# Substitutions in an antibody Fv against a YcgL domain protein

The target is the YcgL domain-containing protein EH207_09265 from Pseudomonadota, or possibly one domain of it. The site spans helices carrying both acidic and basic side chains, a short strand, and a proline-rich stretch leading to the C-terminus.

Target sequence: MFCAIYRSSKRDQTYLYVEKKDDFSRVPEALIKRFGTPHFAMLLPLDGSKKLANADIEKVKQALREEGFYLQVPPPPETLLKTLW

Starting Fv: VH: QVQLVQSGAEVKKPGASVKVSCKASGYTSDSSIMNWMRQAPGQGLEWMGWIREWIGYPKYADKFQGRVTFTLDTSISTAYMELSRLRSDDTAVYYCARSNQYDDAFYYWGQGTLVTVSS VL: DVVMTQSPLSLPVTLGQPASISCRSSQSVVTSNGNIYLHWYLQKPGQSPQLLIYKASNRASGVPDRFSGSGSGTDFTLKISRVEAEDVGVYYCMQYYRYPPTFGQGTKLEIK

Structure prediction before any mutation:
């Protein structure tokens, strides 16, 4: 089983994962507007054979099943996480 | 510093709707998610769903699908939860809580909004 | 849905003594990469919940070091090395590995 990954034309380090290449039918229109033109980057196997640098494969699979897409954005700054309490 | 300030307590009749606001101050990011929970008197916590703050994309718990709507007004940094067709068992304290997509922990919580549904 | 079961539900503790709260999930909340989506909250009397421990063992900022979390798979533990009066309240575990996120029933900690 594979998913297709696209790079954002408008935002750095921002990626959109969909179940099927070129099928954005389950992606919200508002997301596409902010994401810009999707630039195909790769097909990713969902069998766990490849490690993702900034994404959890199990969360990606869950989002694809439940929402039809997974949006990867830059992580929050470390200092923000340390000031929660 | 992040703060979430919710609207005041409400008393409603069965069949009405309620709209609770949650105003955020401080830091936000593209990974920010606003969650909504409720807690009936003397009971535990129940997740109602979330909305992605960047794009206004909501996800609802199955139990509330069709009765709840989450919206955002980004111009005033405010999230809204509207629950329709209220029943007496919707009486609860409603909370907003902010998370991010990487930890899924609820890092900041609003003070809660008591909604009482009585005839 | 993943069922989260806490024990005990009521925990009277003498000031200065240790306390331990168990949380079990009906399914694993640990990914194949070892990420643990199990969090602990404290709801003090009359307050909203607040995050204590995230990802099983990480203290949230400002949480005293007398609080610690451990566990993996389906079995998790929150420990307080020396209970203080300010620790009174209801403790909840929560999983957010699978939809929907679910909470334990709560453990009410009281000073006896």
């Amino acid at each position: 089983m594979f998913c297709a990954i696209y790079r954002s034309s408008k935002r750095d380090q921002t990626y959109l994962y969909v179940e099927k290449k070129d099928d954005f039918s389950r992606v919200p229109e508002a997301l596409i507007k902010r994401f810009g033109t999707p630039h195909f980057a790769m097909l990713l196997p969902l069998d766990g054979s490849k490690k993702l640098a900034n994404a959890d494969i199990e969360k990606v699979k869950q989002a694809l099943r439940e929402e039809g897409f997974y949006l990867q954005v830059p992580p929050p700054p470390e200092t923000l996480l340390k000031t929660l309490w | 510093q992040v703060q979430l300030v919710q609207s005041g307590a409400e008393v409603k009749k069965p069949g009405a709707s309620v709209k609770v606001s949650c105003k955020a101050s401080g830091y936000t990011s593209d990974s920010s998610i606003m969650n909504w929970m409720r807690q009936a008197p003397g009971q535990g916590l129940e997740w109602m769903g979330w909305i992605r703050e960047w794009i206004g994309y909501p996800k609802y718990a199955d139990k509330f699908q069709g009765r709840v709507t989450f919206t955002l007004d980004t111009s005033i940094s405010t999230a809204y939860m509207e629950l329709s067709r209220l029943r007496s068992d919707d009486t609860a304290v409603y909370y907003c809580a902010r998370s991010n997509q990487y930890d899924d922990a609820f890092y900041y919580w609003g003070q809660g909004t008591l909604v009482t549904v009585s005839s | 849905d993943v069922v989260m079961t806490q024990s005990p539900l009521s925990l009277p503790v003498t000031l200065g003594q240790p306390a331990s709260i168990s949380c079990r999930s009906s399914q694993s909340v640990v990914t194949s990469n070892g990420n643990i989506y199990l969090h602990w909250y404290l709801q003090k009397p009359g307050q909203s919940p607040q995050l204590l421990i995230y990802k099983a063992s990480n203290r949230a900022s400002g949480v005293p070091d007398r609080f610690s979390g451990s566990g993996s798979g389906t079995d998790f533990t929150l420990k307080i090395s020396r209970v203080e009066a300010e620790d009174v309240g209801v403790y909840y575990c929560m999983q957010y590995y699978r939809y929907p996120p679910t909470f334990g029933q709560g453990t009410k900690l009281e000073i006896k």

All structures and binding changes here are computational predictions, unconfirmed by measurement. Numbering is sequential along each chain. Binder residues are labelled heavy or light, and all others belong to the target.

## 1. Heavy Asp104Glu

Heavy Asp104, in CDR-H3, forms a salt bridge with target Lys59. Following this substitution, the binder is predicted to bind more tightly than the starting design, and it is carried forward. Glutamate keeps the bridge, while heavy Tyr108 shifts its hydrogen bonding from the backbone of target Thr83 to that of Leu80 and Lys82. The extra methylene may let the loop settle more comfortably.

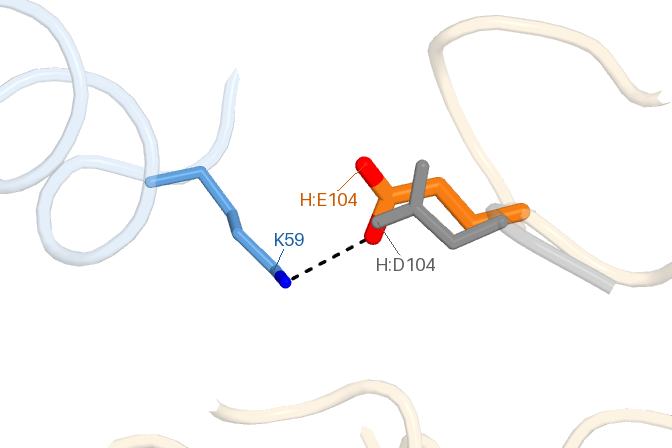
Heavy Asp104Glu beside target Lys59, with the old side chain gray, the new one orange and the target blue. These views use one predicted model apiece and draw its polar contacts as dashes; the text counts only contacts that most of the models share.

## 2. Heavy Trp54Phe

In CDR-H2, heavy Trp54 lies against target Arg11, Arg34, Leu71 and Val73, and its backbone hydrogen-bonds to Arg34. Carrying phenylalanine, the binder is expected to attach about as firmly as the best design so far, so tryptophan stays. The smaller ring keeps all these partners except Val73, which appears dispensable here.

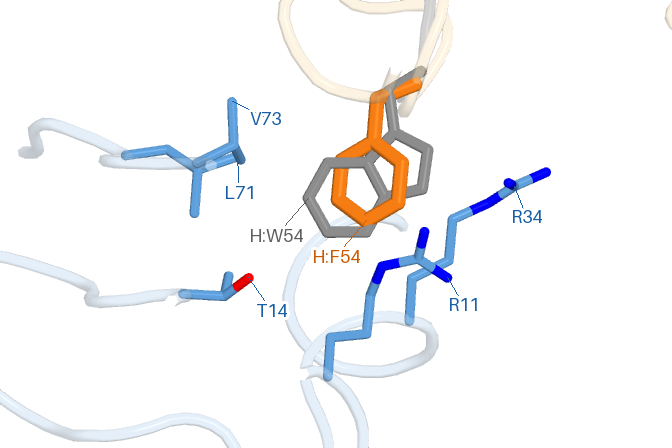
Heavy Trp54Phe among target Arg11, Arg34, Leu71 and Val73.

## 3. Heavy Ser31Val

Heavy Ser31, in CDR-H1, only grazes target Val73, Pro74 and Pro76. With valine, predicted binding resembles that of the best design so far, and serine stays. Valine rests against Val73 and Pro76, but heavy Asp30 loses its Val73 contact, so the changes may cancel.

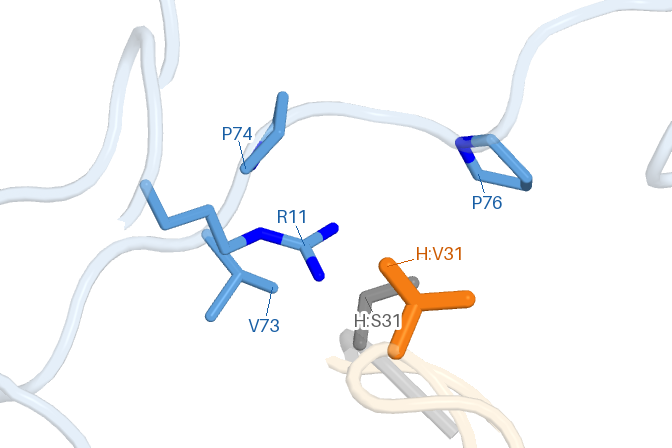
Heavy Ser31Val near target Val73, Pro74 and Pro76.

## 4. Heavy Tyr57Ile and light Ser61Glu

Heavy Tyr57 (CDR-H2) contacts target Pro28, Glu67 and Phe69. Light Ser61 (CDR-L2) touches Lys82 and hydrogen-bonds through its backbone to Thr83. The pair is predicted to roughly preserve affinity and is not kept. Isoleucine touches Pro28 and Leu31, while glutamate makes little contact. New packing by heavy Trp54 and heavy Ile55 may offset the losses.

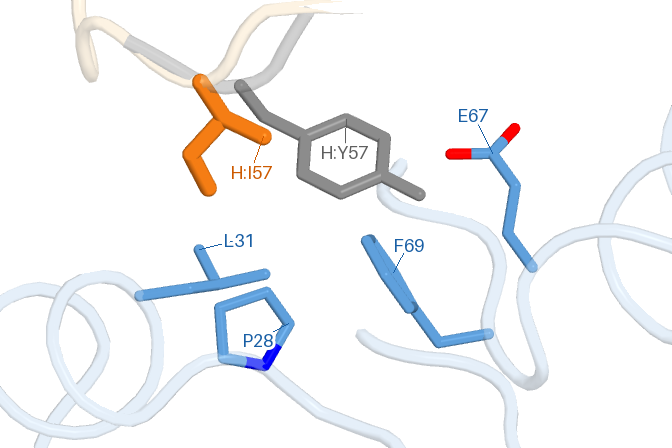
Heavy Tyr57Ile with target Pro28, Leu31, Glu67 and Phe69.

## 5. Light Asn35Pro and light Tyr96Val

Light Asn35 (CDR-L1) hydrogen-bonds to target Asp56, and the backbone of light Tyr96 (CDR-L3) to Lys59. When both substitutions are modeled, the complex is destabilized, so they are dropped. Valine retains the backbone bond, but proline, which cannot donate a hydrogen bond, loses Asp56. That is a plausible cause, although this step does not separate the two substitutions.

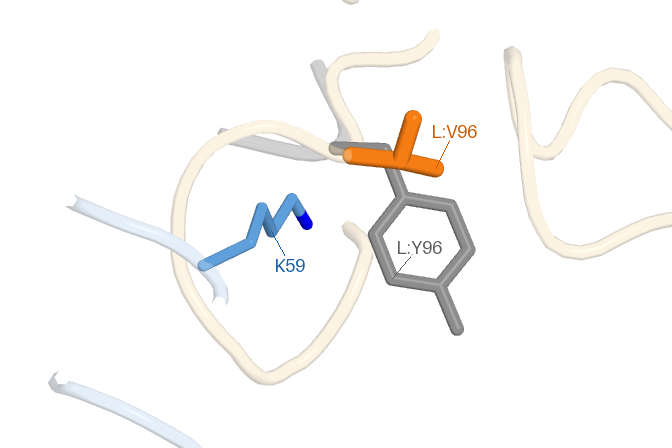
Light Tyr96Val beside target Lys59.

## 6. Light Tyr97Val

Light Tyr97, in CDR-L3, also bonds to target Lys59 through its backbone. The valine variant is predicted to bind better and becomes the best design so far. The bond persists, and light Asn33 now touches Asp56. A smaller side chain may let the neighboring loop approach, though the contacts explain little.

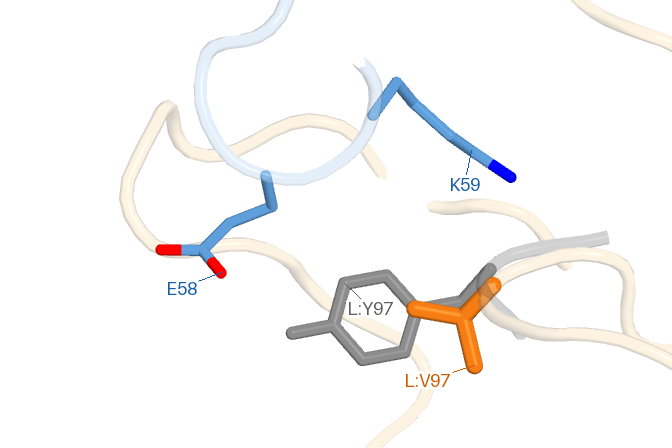
Light Tyr97Val near target Glu58 and Lys59.

## 7. Heavy Trp54Glu

Heavy Trp54 still contacts target Arg11, Arg34, Leu71 and Val73. Following the change to glutamate, the binder is expected to bind about as tightly as before, and tryptophan stays. Only packing against Arg34 survives. Either the large ring contributes little, or attraction to the nearby arginines compensates.

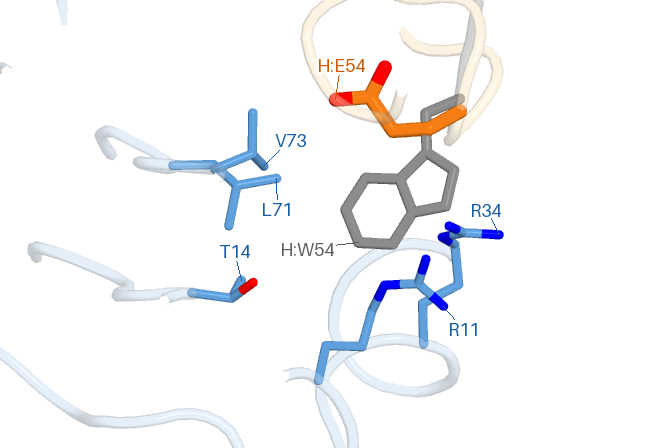
Heavy Trp54Glu among target Arg11, Arg34, Leu71 and Val73.

## 8. Heavy Lys59Arg

Heavy Lys59, in CDR-H2, forms a salt bridge with target Glu66. Carrying arginine, the binder is predicted to attach with similar firmness, so lysine stays. Arginine bridges both Glu66 and Glu67, suggesting that a second acidic partner adds little for one positive charge.

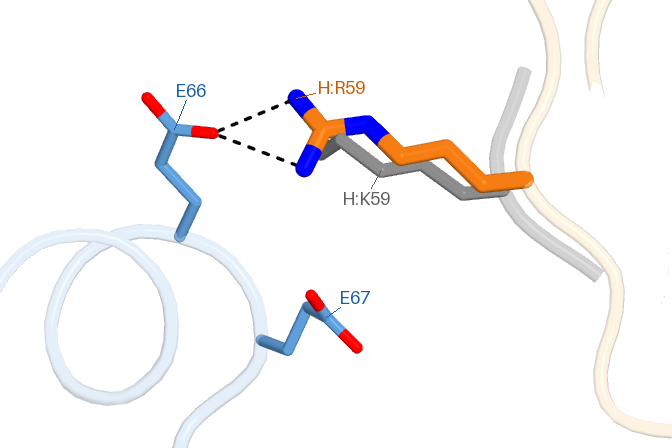
Heavy Lys59Arg facing target Glu66 and Glu67.

## 9. Heavy Trp54Leu and light Asn33Asp

Heavy Trp54 has the same four partners as in step 7, and light Asn33 (CDR-L1) touches target Asp56. Carrying both substitutions, the binder is computed to bind better than the best design so far, and both are carried forward.

Leucine keeps only the packing and backbone bond with Arg34, while heavy Ile55 gains contact with Phe69. Aspartate forms a salt bridge with Lys51, touches Ile57 and hydrogen-bonds to its backbone, despite lying against the like-charged Asp56. These polar contacts may outweigh the repulsion, but neither substitution is tested alone.

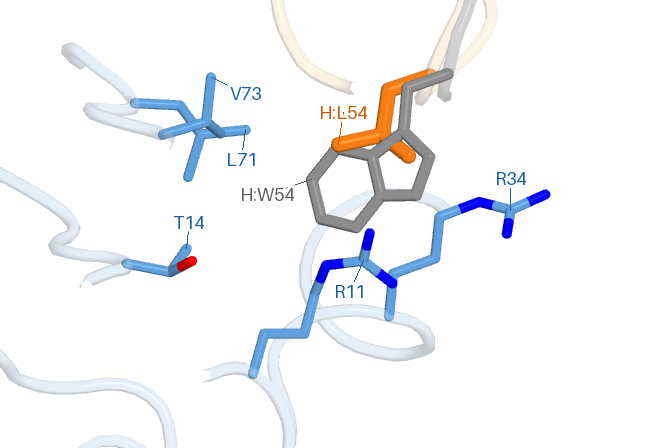
Heavy Trp54Leu among target Arg11, Arg34, Leu71 and Val73.

## 10. Heavy Gln101Phe and light Thr31Phe

Heavy Gln101 (CDR-H3) hydrogen-bonds to target Tyr70 and the Leu71 backbone. Light Thr31 (CDR-L1) hydrogen-bonds to Asp56 and also touches Glu58. The pair is predicted to reduce affinity greatly and is dropped. The binder cannot be placed reliably, so its new contacts are unknown. Phenylalanine adds bulk and cannot make those side-chain hydrogen bonds, so either substitution could be responsible.

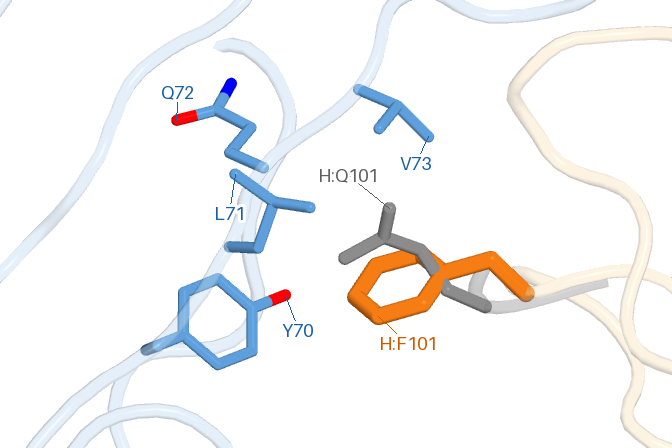
Heavy Gln101Phe beside target Tyr70, Leu71, Gln72 and Val73.

## 11. Heavy Tyr108Val

By now heavy Tyr108, in CDR-H3, only brushes target Leu80. When valine is modeled, the stability of the complex is essentially unaffected, and tyrosine stays. Valine makes no lasting contact, but there is probably little to lose. The bridge from light Asp33 to Lys51 also disappears without evident cost.

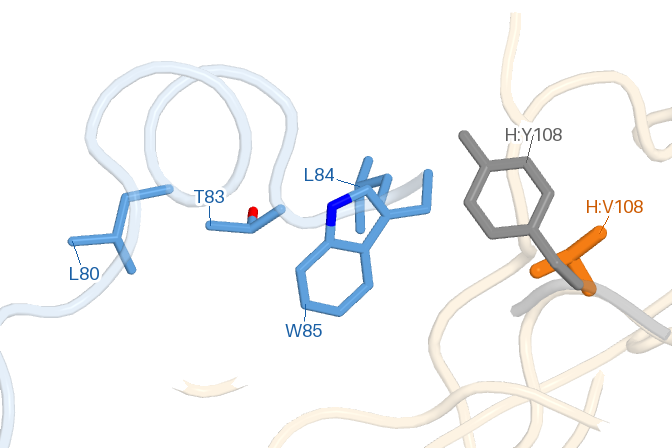
Heavy Tyr108Val near target Leu80, Thr83, Leu84 and Trp85.

## 12. Heavy Trp50Phe

Heavy Trp50, in CDR-H2, rests against target Glu67. The phenylalanine variant is expected to bind worse and is dropped. The smaller ring seems too short to reach Glu67, and a new bond from the light Tyr99 backbone to Gln62 apparently does not compensate.

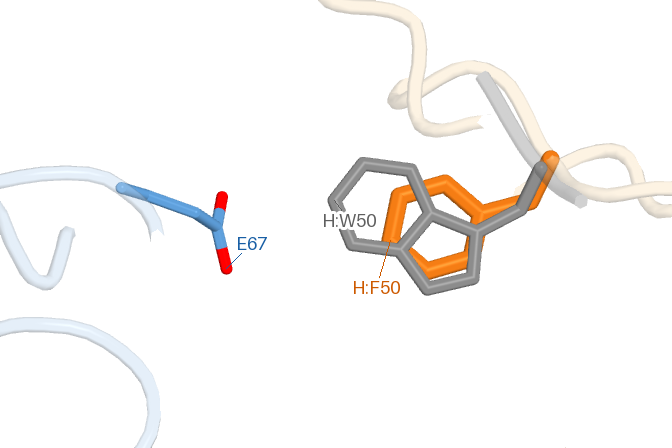
Heavy Trp50Phe beside target Glu67.

## 13. Heavy Ile55Leu

Heavy Ile55, in CDR-H2, sits against the hydrophobic target residues Leu31 and Phe69. Following the change to leucine, the binder is predicted to bind less tightly, so isoleucine stays. Leucine keeps Leu31 but trades Phe69 for Arg34 and Leu71, suggesting that branching matters here. The Lys51 bridge is lost too, though step 11 tolerates that.

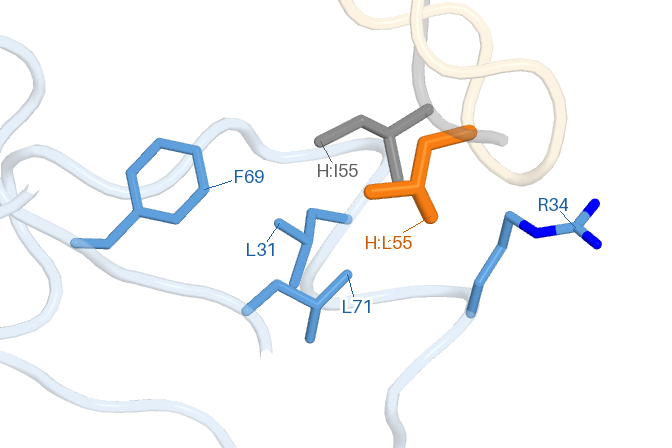
Heavy Ile55Leu with target Leu31, Arg34, Phe69 and Leu71.

## 14. Heavy Trp50Arg

Heavy Trp50 again starts against target Glu67. Carrying arginine, the binder is expected to attach about equally firmly, and tryptophan stays. Arginine forms a salt bridge with Glu67, while the Lys51 bridge drops out. Together with step 12, this suggests that reaching Glu67 matters, whether by packing or by charge.

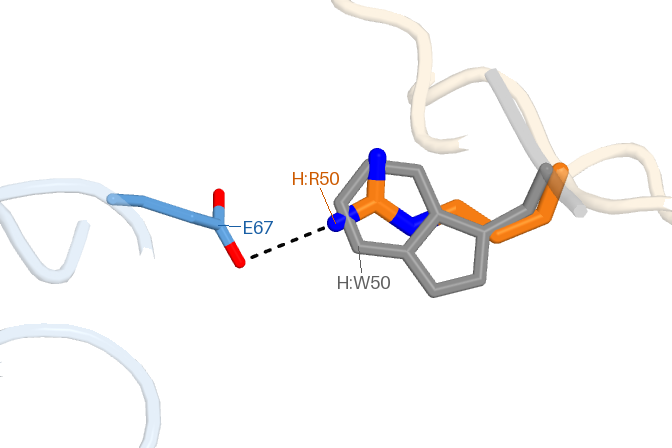
Heavy Trp50Arg beside target Glu67.

## 15. Light Arg98Leu

Light Arg98, in CDR-L3, makes only glancing contact with target Gln62. With leucine, the binder is computed to bind like the best design so far, and arginine stays. Leucine is equally peripheral, which probably explains the indifference, and the Lys51 bridge is again lost.

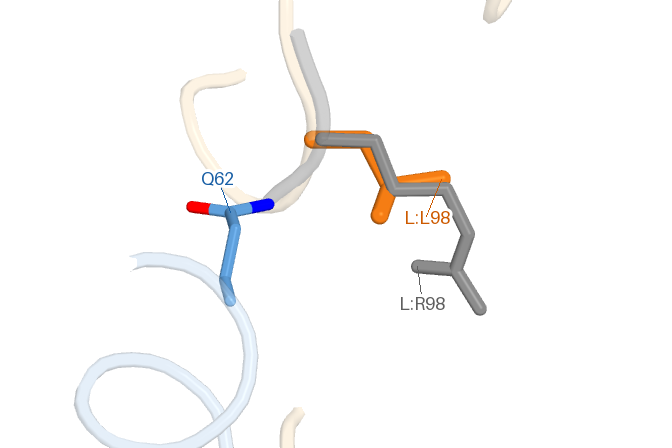
Light Arg98Leu near target Gln62.

## The best design

The overall best comes from step 9 and combines heavy Trp54Leu, heavy Asp104Glu, light Asn33Asp and light Tyr97Val. It is predicted to bind far better than the starting design, with a confidently modeled interface.

Final Fv: VH: QVQLVQSGAEVKKPGASVKVSCKASGYTSDSSIMNWMRQAPGQGLEWMGWIRELIGYPKYADKFQGRVTFTLDTSISTAYMELSRLRSDDTAVYYCARSNQYDEAFYYWGQGTLVTVSS VL: DVVMTQSPLSLPVTLGQPASISCRSSQSVVTSDGNIYLHWYLQKPGQSPQLLIYKASNRASGVPDRFSGSGSGTDFTLKISRVEAEDVGVYYCMQYVRYPPTFGQGTKLEIK

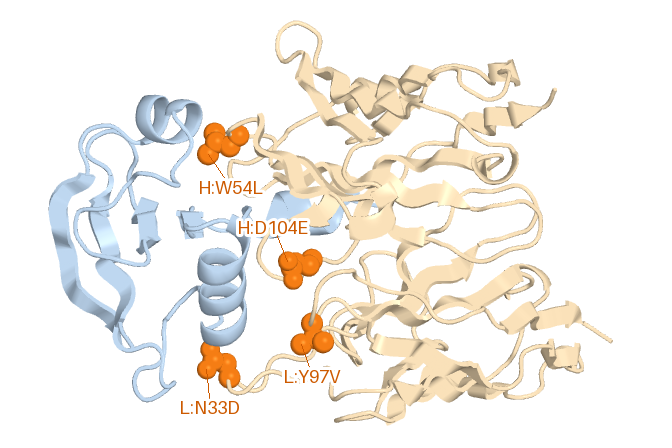
The final complex, with the target pale blue, the binder pale orange and the substituted side chains as orange spheres.

## What this target wants from a binder

On the heavy chain, the predictions favor glutamate at 104 facing target Lys59, a positive charge at 59 facing Glu66, a side chain at 50 long enough to reach Glu67, and isoleucine at 55 against Leu31 and Phe69. Heavy position 54 accepts varied chemistry.

On the light chain, they favor valine over tyrosine at 97, and small polar residues at 31, 33 and 35 around target Asp56. Light Asp33 is supported only alongside heavy Leu54, and its salt bridge appears dispensable.

The predictions disfavor phenylalanine at heavy 50 and leucine at heavy 55. They also argue against replacing the hydrogen-bonding heavy Gln101, light Thr31 and light Asn35 with nonpolar residues, although that evidence comes only from paired substitutions.